User: The target is an Hpt domain-containing protein from Thiomicrospira: MSQILDYDNLNMLKDVIGDDLKAILKSFNEITPQLIGQLAQAINQQNAPEVRHHAHTLKGSAANVGAIELPALCYELENMGQAGELKGAEAIFSQIQTSYANLASAVNDYINTEL

The starting binder is an antibody Fv: VH: EVQLVQSGAEVKKPGASVKVSCKASGYTFTDYDIYWVRQAPGQGLEWIGEIILLLNFINFNEKFKSRATLTVDTSTSTAYLELSSLRSEDTAVYYCARDDFDPYWGQGTLVTVSS VL: DIQMTQSPSSLSASVGDRVTITCKASQNIRYDLAWFQQKPGKAPKGLIRSASSLASGVPSRFSGSGSGTDFTLTISSLQPEDFATYYCQQHMGFTITFGQGTKVEIK

Predicted complex (target, then binder):
């Protein structure tokens, strides 16, 4: 099973929502750099409520497109923000940046080969 | 503080339509998804659909897809559910909810469908 | 569609009792499972997210466990305010499904 993207889930989504899936996946890759930037800013400011919020938003968006690893990392930051304890947040954020780079590539490949 | 205030109770005849509003305050409306759930008298919770604001996408329970419309008015921070071709089994309390780590729920709107 | 089956549909218990409610998914939903509490005439209230993470302000007597298809909500020592109906919810991908609910009543 892919650690980045659940292709079985994406194939089921393609069957349910048809042609809209391509547009959704493109929108995801267009919006997500901004979401990651907002999360970075919240971490830099040590703003735990904003870390929770932006991590939650990124988690939901990534889960909707079938991502596996990225939502799990976002869940960790969301919990840290909920607890008000951001020690280690930068390390998790670094993993988020790497995970998204891989995810963005996998999403583009899926668009080009399956849609 | 976060609040979701729904429109008042409605009484409708079979075949009519109803439009329930959900006015949000206390947060940035476009940063969160809104979903709709209903509960018939003495019954459990049933998901109707979700508007994913960041992806500009509406996802429906297939049961409702042909009869339900979800919209938003960002200038008034209000979400709407419209359900057409009403039947007696559509009698329920309709809830909006803001998706988050701790979801916030509206107070509910009773829609009664009777001949 | 992912079906969510709760068990039992109702139970009677006394204050201080340990209460266990189960939820079974028709397919693997990993940890994408939430628990909600609902009292008559009120909107649902979130208890647990991601199978085991307590929502803010939820007493520690509530706990959740499980992954994949089998999940459990436990109330370690039932309190008077815990008599309510409990729902599990899955939110995997673009779908949301609730279990049928479990009514916890005073014995």
């Amino acid at each position: 099973m892919s650690q980045i993207l659940d292709y079985d889930n994406l194939n089921m989504l393609k069957d349910v929502i048809g042609d809209d899936l391509k547009a959704i996946l493109k929108s995801f890759n267009e919006i997500t750099p901004q979401l990651i930037g907002q999360l970075a800013q919240a971490i830099n400011q040590q703003n735990a409520p904003e870390v929770r919020h932006h991590a939650h938003t990124l988690k939901g968006s990534a889960a909707n497109v079938g991502a596996i690893e990225l939502p799990a990392l976002c869940y960790e930051l969301e919990n840290m923000g909920q607890a008000g304890e951001l020690k280690g947040a930068e390390a998790i954020f670094s993993q988020i940046q790497t995970s998204y780079a891989n995810l963005a590539s996998a999403v583009n490949d899926y668009i080009n080969t399956e849609l | 503080e976060v609040q979701l205030v729904q429109s008042g109770a409605e009484v409708k005849k079979p075949g009519a339509s109803v439009k329930v509003s959900c006015k949000a305050s206390g947060y940035t409306f476009t940063d969160y998804d809104i979903y709709w759930v209903r509960q018939a008298p003495g019954q459990g919770l049933e998901w109707i659909g979700e508007i994913i604001l960041l992806l500009n996408f509406i996802n429906f329970n297939e049961k409702f897809k042909s009869r339900a419309t979800l919209t938003v008015d960002t200038s008034t921070s209000t979400a709407y559910l419209e359900l057409s071709s009403l039947r007696s089994e559509d009698t329920a309390v309709y809830y909006c909810a803001r998706d988050d780590f701790d979801p916030y729920w509206g107070q509910g709107t009773l829609v009664t469908v009777s001949s | 569609d992912i079906q969510m089956t709760q068990s039992p549909s109702s139970l009677s218990a006394s204050v201080g009792d340990r209460v266990t409610i189960t939820c079974k998914a028709s397919q693997n939903i990993r940890y994408d499972l939430a628990w909600f509490q609902q009292k008559p005439g009120k909107a649902p209230k979130g208890l647990i997210r991601s199978a085991s993470s307590l929502a803010s302000g939820v007493p520690s007597r509530f706990s959740g466990s499980g992954s994949g298809t089998d999940f459990t909500l436990t109330i370690s020592s039932l309190q008077p305010e815990d008599f309510a109906t409990y729902y599990c919810q899955q939110h995997m991908g673009f779908t949301i499904t609730f279990g049928q609910g479990t009514k916890v009543e005073i014995k």

Where does it sit?

Expert: On a mostly helical surface. All structures and outcomes here come from a prediction model, so real binding may differ. H: and L: mark the antibody's heavy and light chains, target residues have no prefix, and numbering is sequential along each chain.

H:Leu55, H:Phe57 and L:Phe94 cover a hydrophobic patch formed by Leu13, Ile17, Ile24 and Phe28. H:Tyr32 hydrogen-bonds to His53, H:Phe101 lies against Arg52, Glu78 and Gln82, and L:Ser50 meets Tyr75.

User: What does L:Y31F do?

Expert: Predicted affinity holds steady. In CDR-L1, L:Tyr31 only grazes Ala72, whereas phenylalanine rests against Ala72 and Tyr75. The closer fit brings no clear benefit, so the start remains the incumbent, the best design so far and the basis of the next variant.

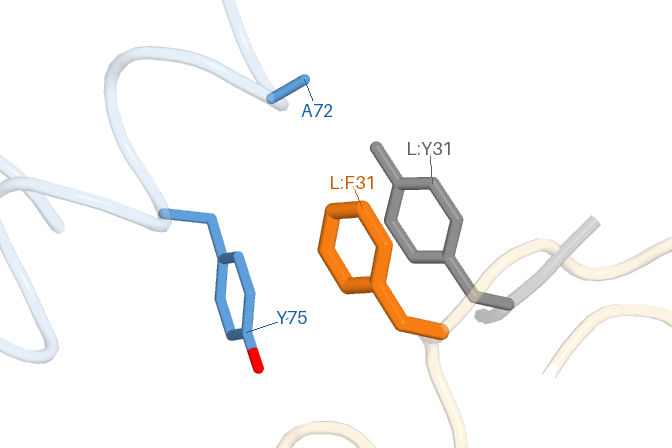
L:Y31F is shown with the old side chain gray, the new one orange, and target residues Ala72 and Tyr75 blue. The close-ups each come from a single predicted structure, whose polar contacts are dashed; only those that persist from model to model count as bonds in the text.

User: What about H:I52N with L:G93L?

Expert: The pair is predicted to improve binding and is carried forward. L:Gly93 in CDR-L3 skims Ala63 and Asn64, while leucine reaches Asn9 and Leu13. Position H:52 stays marginal to Asn64, L:Phe94 gains Ile24, and H:Leu54 leaves Thr57. Fuller coverage of the hydrophobic patch may explain the gain, though neither edit is tested alone.

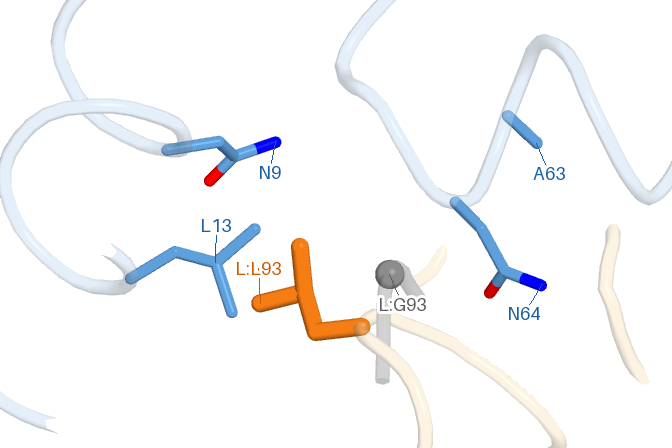
L:G93L appears beside Asn9, Leu13, Ala63 and Asn64.

User: And L:F94T next door?

Expert: This variant ranks lower. L:Phe94 contacts Leu13, Ile24 and Asn64, with a backbone hydrogen bond to the last. Threonine keeps only Leu13, while H:Leu55 loses Ser27 and H:Phe57 loses Ile17. The patch seems to need more nonpolar bulk than threonine offers.

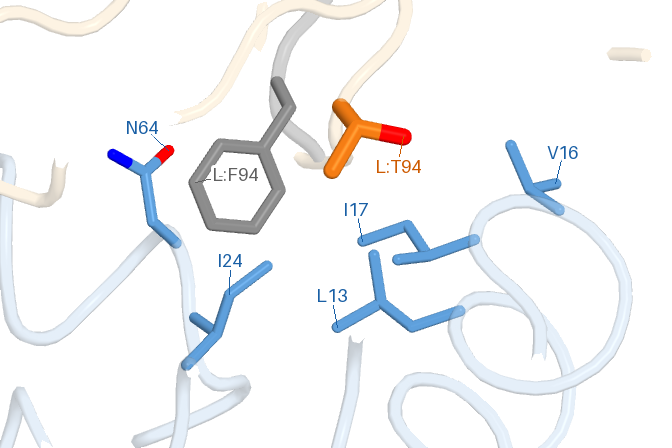
L:F94T is drawn with Leu13, Val16, Ile17, Ile24 and Asn64.

User: How does L:S53H fare?

Expert: It ranks about level, so the incumbent stays. The CDR-L2 serine brushes Tyr75 and Asn79. Histidine lies against both and Glu78, and hydrogen-bonds to Asn79, yet these added contacts yield no evident advantage.

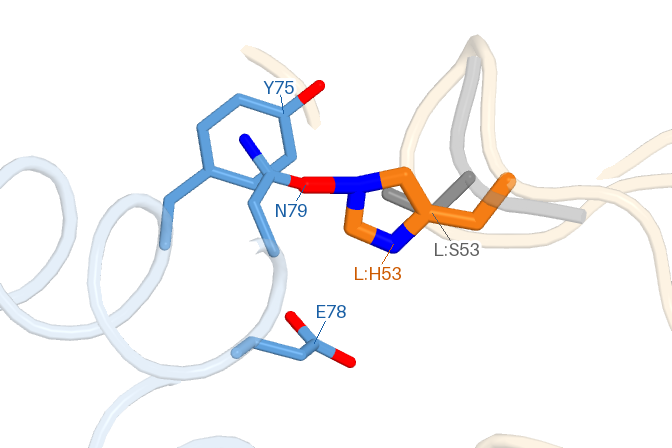
L:S53H is shown near Tyr75, Glu78 and Asn79.

User: What happens with L:R30Y?

Expert: Predicted affinity rises, making this the incumbent. L:Arg30 in CDR-L1 forms a salt bridge with Asp6. Tyrosine hydrogen-bonds to Asp6 instead and leans on Ile68, plausibly satisfying a polar and a nonpolar neighbor at once. Elsewhere, H:Leu55 gains Ile31 and L:Gln27 hydrogen-bonds to Asn9.

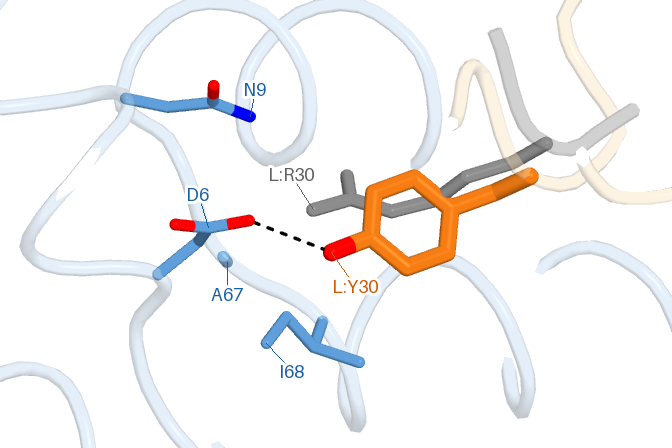
L:R30Y appears with Asp6, Asn9, Ala67 and Ile68.

User: And H:D100M?

Expert: It is predicted to impair binding severely. H:Asp100 in CDR-H3 has only a glancing contact with His56, which does not explain so large a drop. The methionine variant cannot be placed reliably on the target.

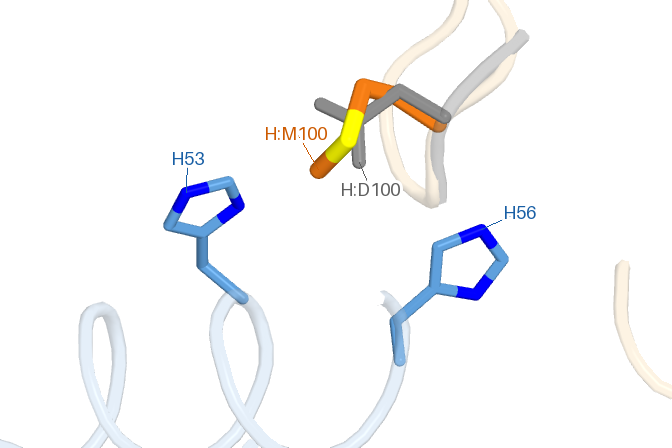
H:D100M is shown with His53 and His56.

User: What does L:Y31N do?

Expert: Predicted affinity falls steeply. In the incumbent, L:Tyr31 now rests on Tyr75, but asparagine leaves the complex too uncertain to read contacts from. Since phenylalanine is tolerated here, the ring probably matters more than the hydroxyl.

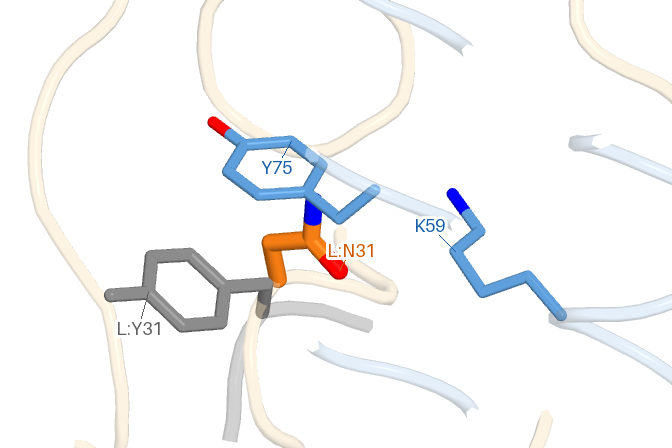
L:Y31N is overlaid on the earlier design's pose, beside Lys59 and Tyr75.

User: How about L:Y30F?

Expert: The variant is predicted to bind worse. Phenylalanine retains Ile68 but cannot hydrogen-bond to Asp6. Only the hydroxyl is removed, which suggests that this bond is useful.

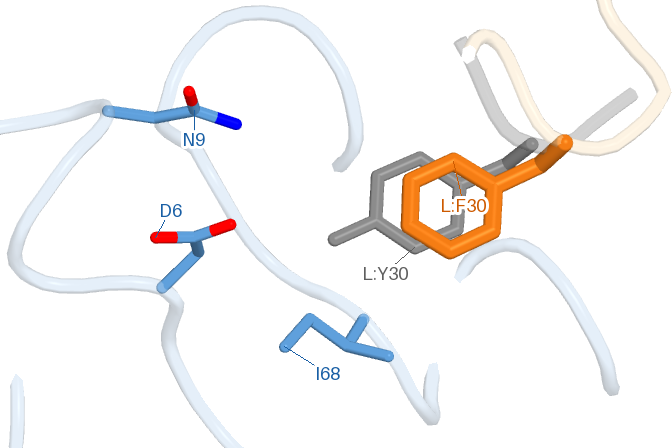
L:Y30F is drawn beside Asp6, Asn9 and Ile68.

User: What about H:L54F together with H:F101I?

Expert: Predicted binding is essentially unchanged, and neither is kept. In CDR-H2, H:Phe54 adds Thr57 and Ser61 to leucine's contacts with Ile31 and Leu35. In CDR-H3, H:Ile101 holds Arg52 and Glu78 but gives up Gln82. H:Leu55 also loses Ser27. The edits may offset each other, or both may be neutral.

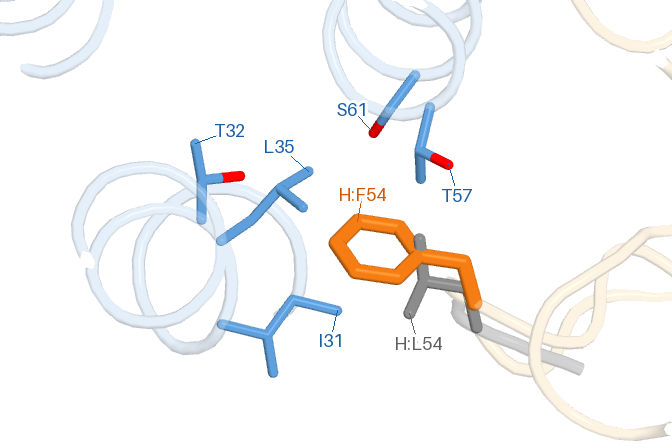
H:L54F appears among Ile31, Thr32, Leu35, Thr57 and Ser61.

User: And H:L53F?

Expert: This edit is predicted to boost binding and joins the incumbent. Neither leucine nor phenylalanine touches the target consistently here, so contacts do not explain it. An effect on the shape of CDR-H2 is one possibility.

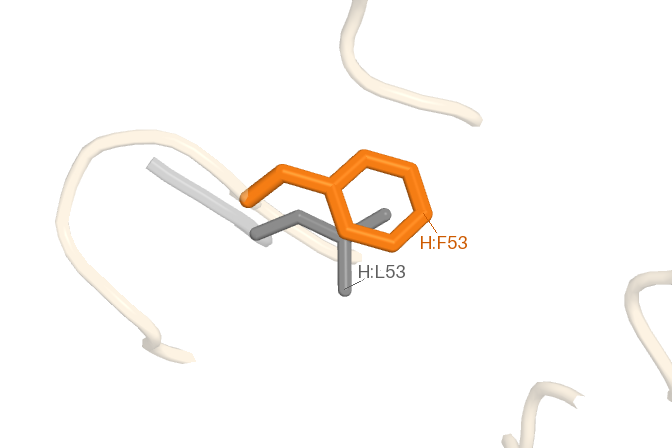
H:L53F is shown with no target residue near enough to draw.

User: What comes of combining H:L55R, L:Y31F, L:S52T and L:L54F?

Expert: The variant ranks far lower. H:Leu55 lies against Ser27 and Phe28; arginine keeps Phe28 and hydrogen-bonds to Ser61. L:Thr52 loses serine's hydrogen bond to Tyr75, L:Phe54 loses a faint contact with Gln82, and position L:31 has no stable partner before or after. Putting a charge in the hydrophobic patch is a plausible cause, though it is not isolated.

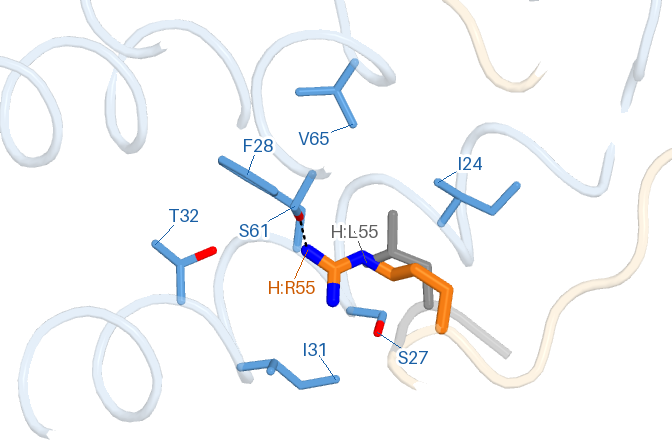
H:L55R is drawn with Ile24, Ser27, Phe28, Ile31, Thr32, Ser61 and Val65.

User: And H:N52S, L:Q27S, L:Y30L and L:M92H?

Expert: Together they are predicted to diminish binding greatly. L:Leu30 loses both Asp6 and Ile68, L:Ser27 loses the hydrogen bond to Asn9, and H:Ser52 no longer grazes Asn64. L:His92, like methionine, only skims Asn9, Ala63 and Asn64. Elsewhere, contacts form with His56 and Gln82, while H:Leu54 leaves Leu35. The CDR-L1 losses may well dominate, but the edits cannot be separated.

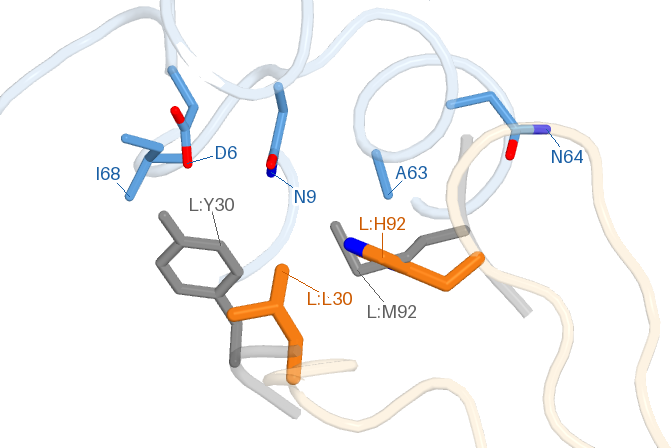
L:Y30L and L:M92H appear with Asp6, Asn9, Ala63, Asn64 and Ile68.

User: What about H:F101T, L:Y31F, L:S52T and L:S56L?

Expert: This variant is predicted to bind better, and all four edits enter the incumbent. H:Thr101 gives up Gln82 but stays against Arg52 and Glu78 and hydrogen-bonds to both, which a phenyl ring cannot do. Position L:31 goes from no stable contact to nestling against Pro71, Ala72 and Tyr75. L:Thr52 trades a hydrogen bond to Tyr75 for a light touch, and L:Leu56 stays peripheral, near Gln82.

L:Arg49 also gains a salt bridge to Glu78 and a hydrogen bond to Asn79. Better polar pairing may drive the gain, although no single edit can claim it.

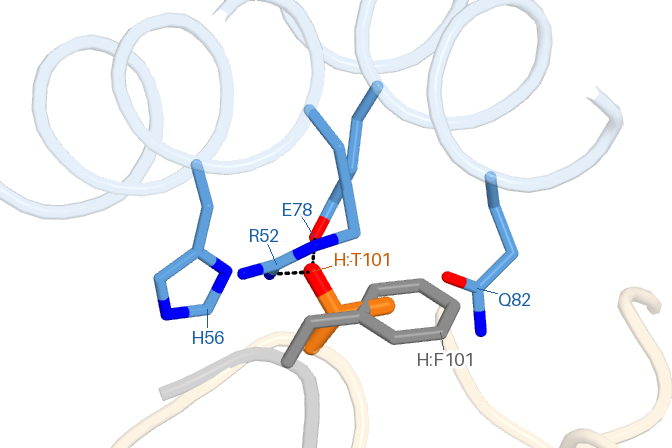
H:F101T is shown beside Arg52, His56, Glu78 and Gln82.

User: How do H:D31N, H:Y32D, H:F57T and H:D100T fare together?

Expert: Predicted affinity falls sharply. H:Asn31 moves closer to His53, but H:Asp32 loses tyrosine's packing and hydrogen bond there. H:Thr57 keeps Ile24 while losing Ile17 and Asp20. H:Thr100 forfeits the salt bridge that H:Asp100 now makes with Arg52, although H:Asp102 takes it up. H:Asp99 also loses its hydrogen bond to His56. Any of these losses could contribute.

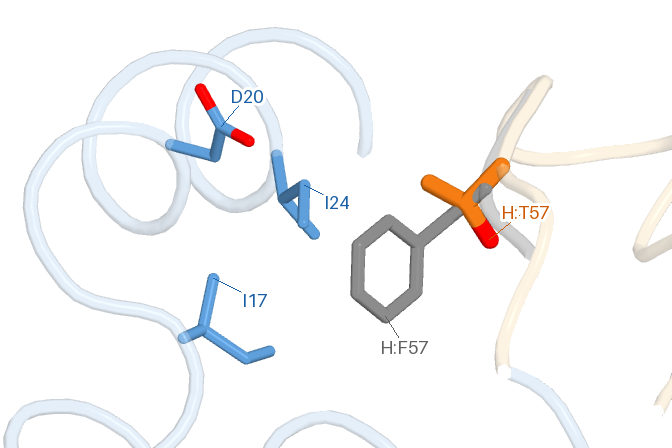
H:F57T is drawn with Ile17, Asp20 and Ile24.

User: And H:F57P alone?

Expert: It ranks lower. Of phenylalanine's partners Ile17, Asp20 and Ile24, proline retains only Ile24, and the L:Arg49 salt bridge to Glu78 disappears. As with threonine, a small side chain seems unable to span this patch.

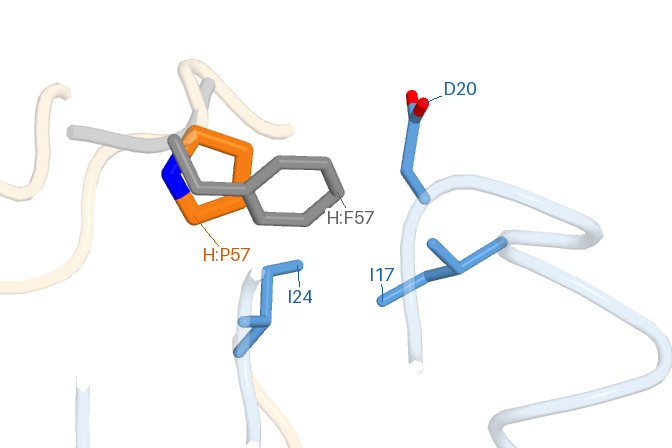
H:F57P appears beside Ile17, Asp20 and Ile24.

User: What does L:R49S do?

Expert: It is predicted to impair binding. This framework arginine pairs with Glu78 and Asn79, whereas serine, short and uncharged, holds neither. Hydrogen bonds from other residues to His56, Tyr75 and Gln82 also break, and new contacts with Arg52, Lys59 and Gln82 apparently fail to compensate.

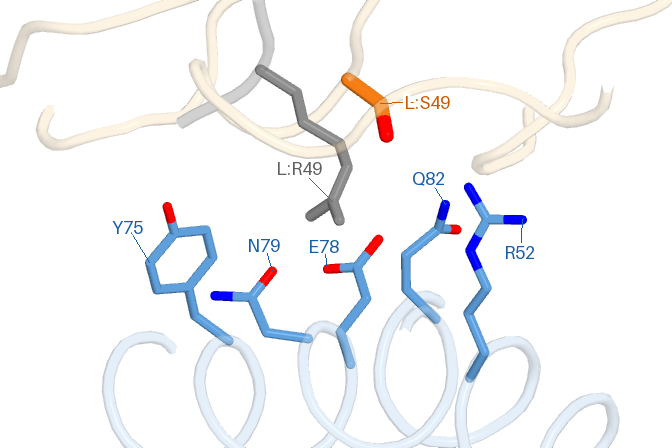
L:R49S is shown with Arg52, Tyr75, Glu78, Asn79 and Gln82.

User: How about H:D31L?

Expert: The variant is predicted to bind worse. Either side chain at this CDR-H1 position merely brushes His53 and Thr57, and Gln82 switches its hydrogen bond from H:Asp102 to L:Arg49. The contacts offer no clear reason for the decline.

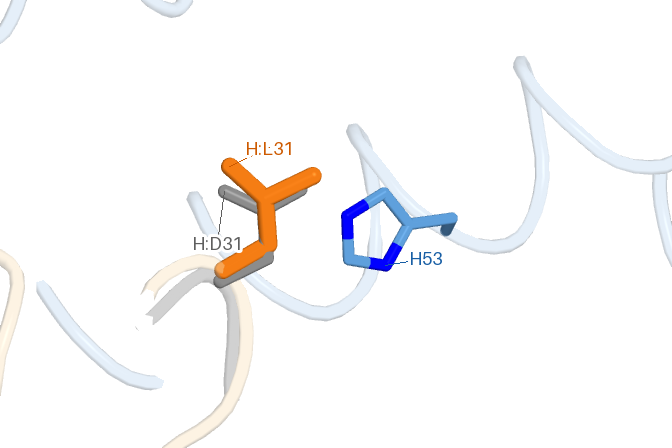
H:D31L is drawn near His53.

User: And L:Y30N with L:F31W?

Expert: The pair ranks much lower. L:Asn30 loses the hydrogen bond to Asp6 and scarcely reaches Ala67 and Ile68, while L:Trp31 keeps Pro71, Ala72 and Tyr75. CDR-H3 also loses hydrogen bonds to His56 and Gln82. The result fits the other replacements of L:Tyr30, though tryptophan's bulk may contribute.

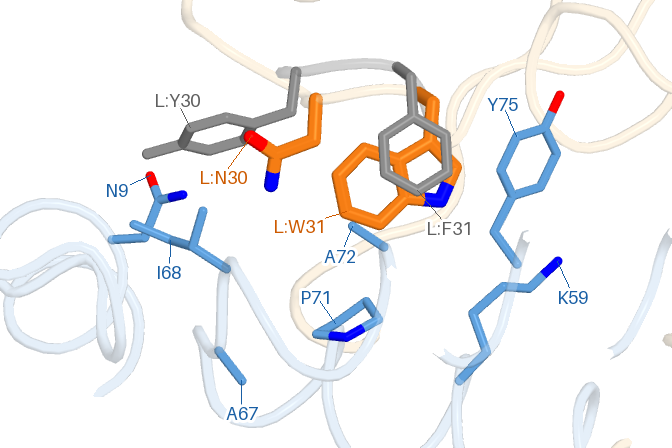
L:Y30N and L:F31W appear with Asn9, Lys59, Ala67, Ile68, Pro71, Ala72 and Tyr75.

User: Which design is best overall?

Expert: The incumbent carrying H:I52N, H:L53F, H:F101T, L:R30Y, L:Y31F, L:S52T, L:S56L and L:G93L ranks far higher than the start, and its interface is predicted with confidence. Its sequence is: VH: EVQLVQSGAEVKKPGASVKVSCKASGYTFTDYDIYWVRQAPGQGLEWIGEINFLLNFINFNEKFKSRATLTVDTSTSTAYLELSSLRSEDTAVYYCARDDTDPYWGQGTLVTVSS VL: DIQMTQSPSSLSASVGDRVTITCKASQNIYFDLAWFQQKPGKAPKGLIRSATSLALGVPSRFSGSGSGTDFTLTISSLQPEDFATYYCQQHMLFTITFGQGTKVEIK

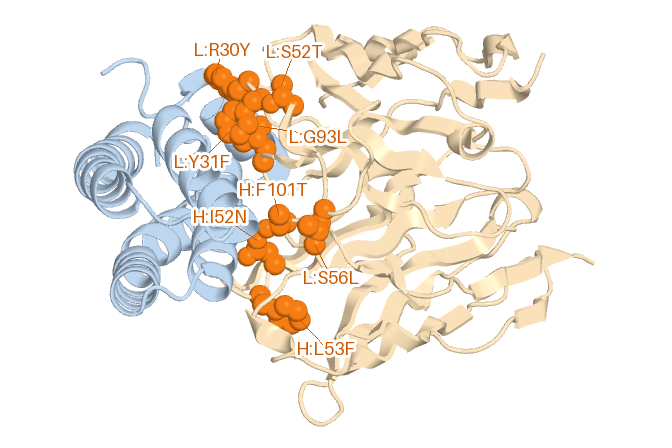
The final complex shows the target in pale blue and the binder in pale orange, with side chains that differ from the start as orange spheres.

User: What does this target want from a binder?

Expert: The predictions favor large nonpolar side chains over the patch around Leu13, Ile17 and Ile24, especially H:Phe57 and L:Phe94, flanked by leucines at H:54, H:55 and L:93. In CDR-L1, they favor L:Tyr30, with its hydroxyl on Asp6 and its ring on Ile68, and phenylalanine or tyrosine at L:31 beside Tyr75.

Around Arg52 and Glu78, they favor complementary charges and hydrogen bonds from L:Arg49, H:Asp100 and H:Thr101, although the threonine is supported only as part of a group. They also prefer H:Phe53 and H:Asp31 to leucine, for unclear reasons.

They argue against shrinking the aromatic anchors, removing the L:Tyr30 hydroxyl or those charges and, more tentatively, placing a charge at H:55. Extra contacts alone, as with L:His53, do not ensure higher predicted affinity.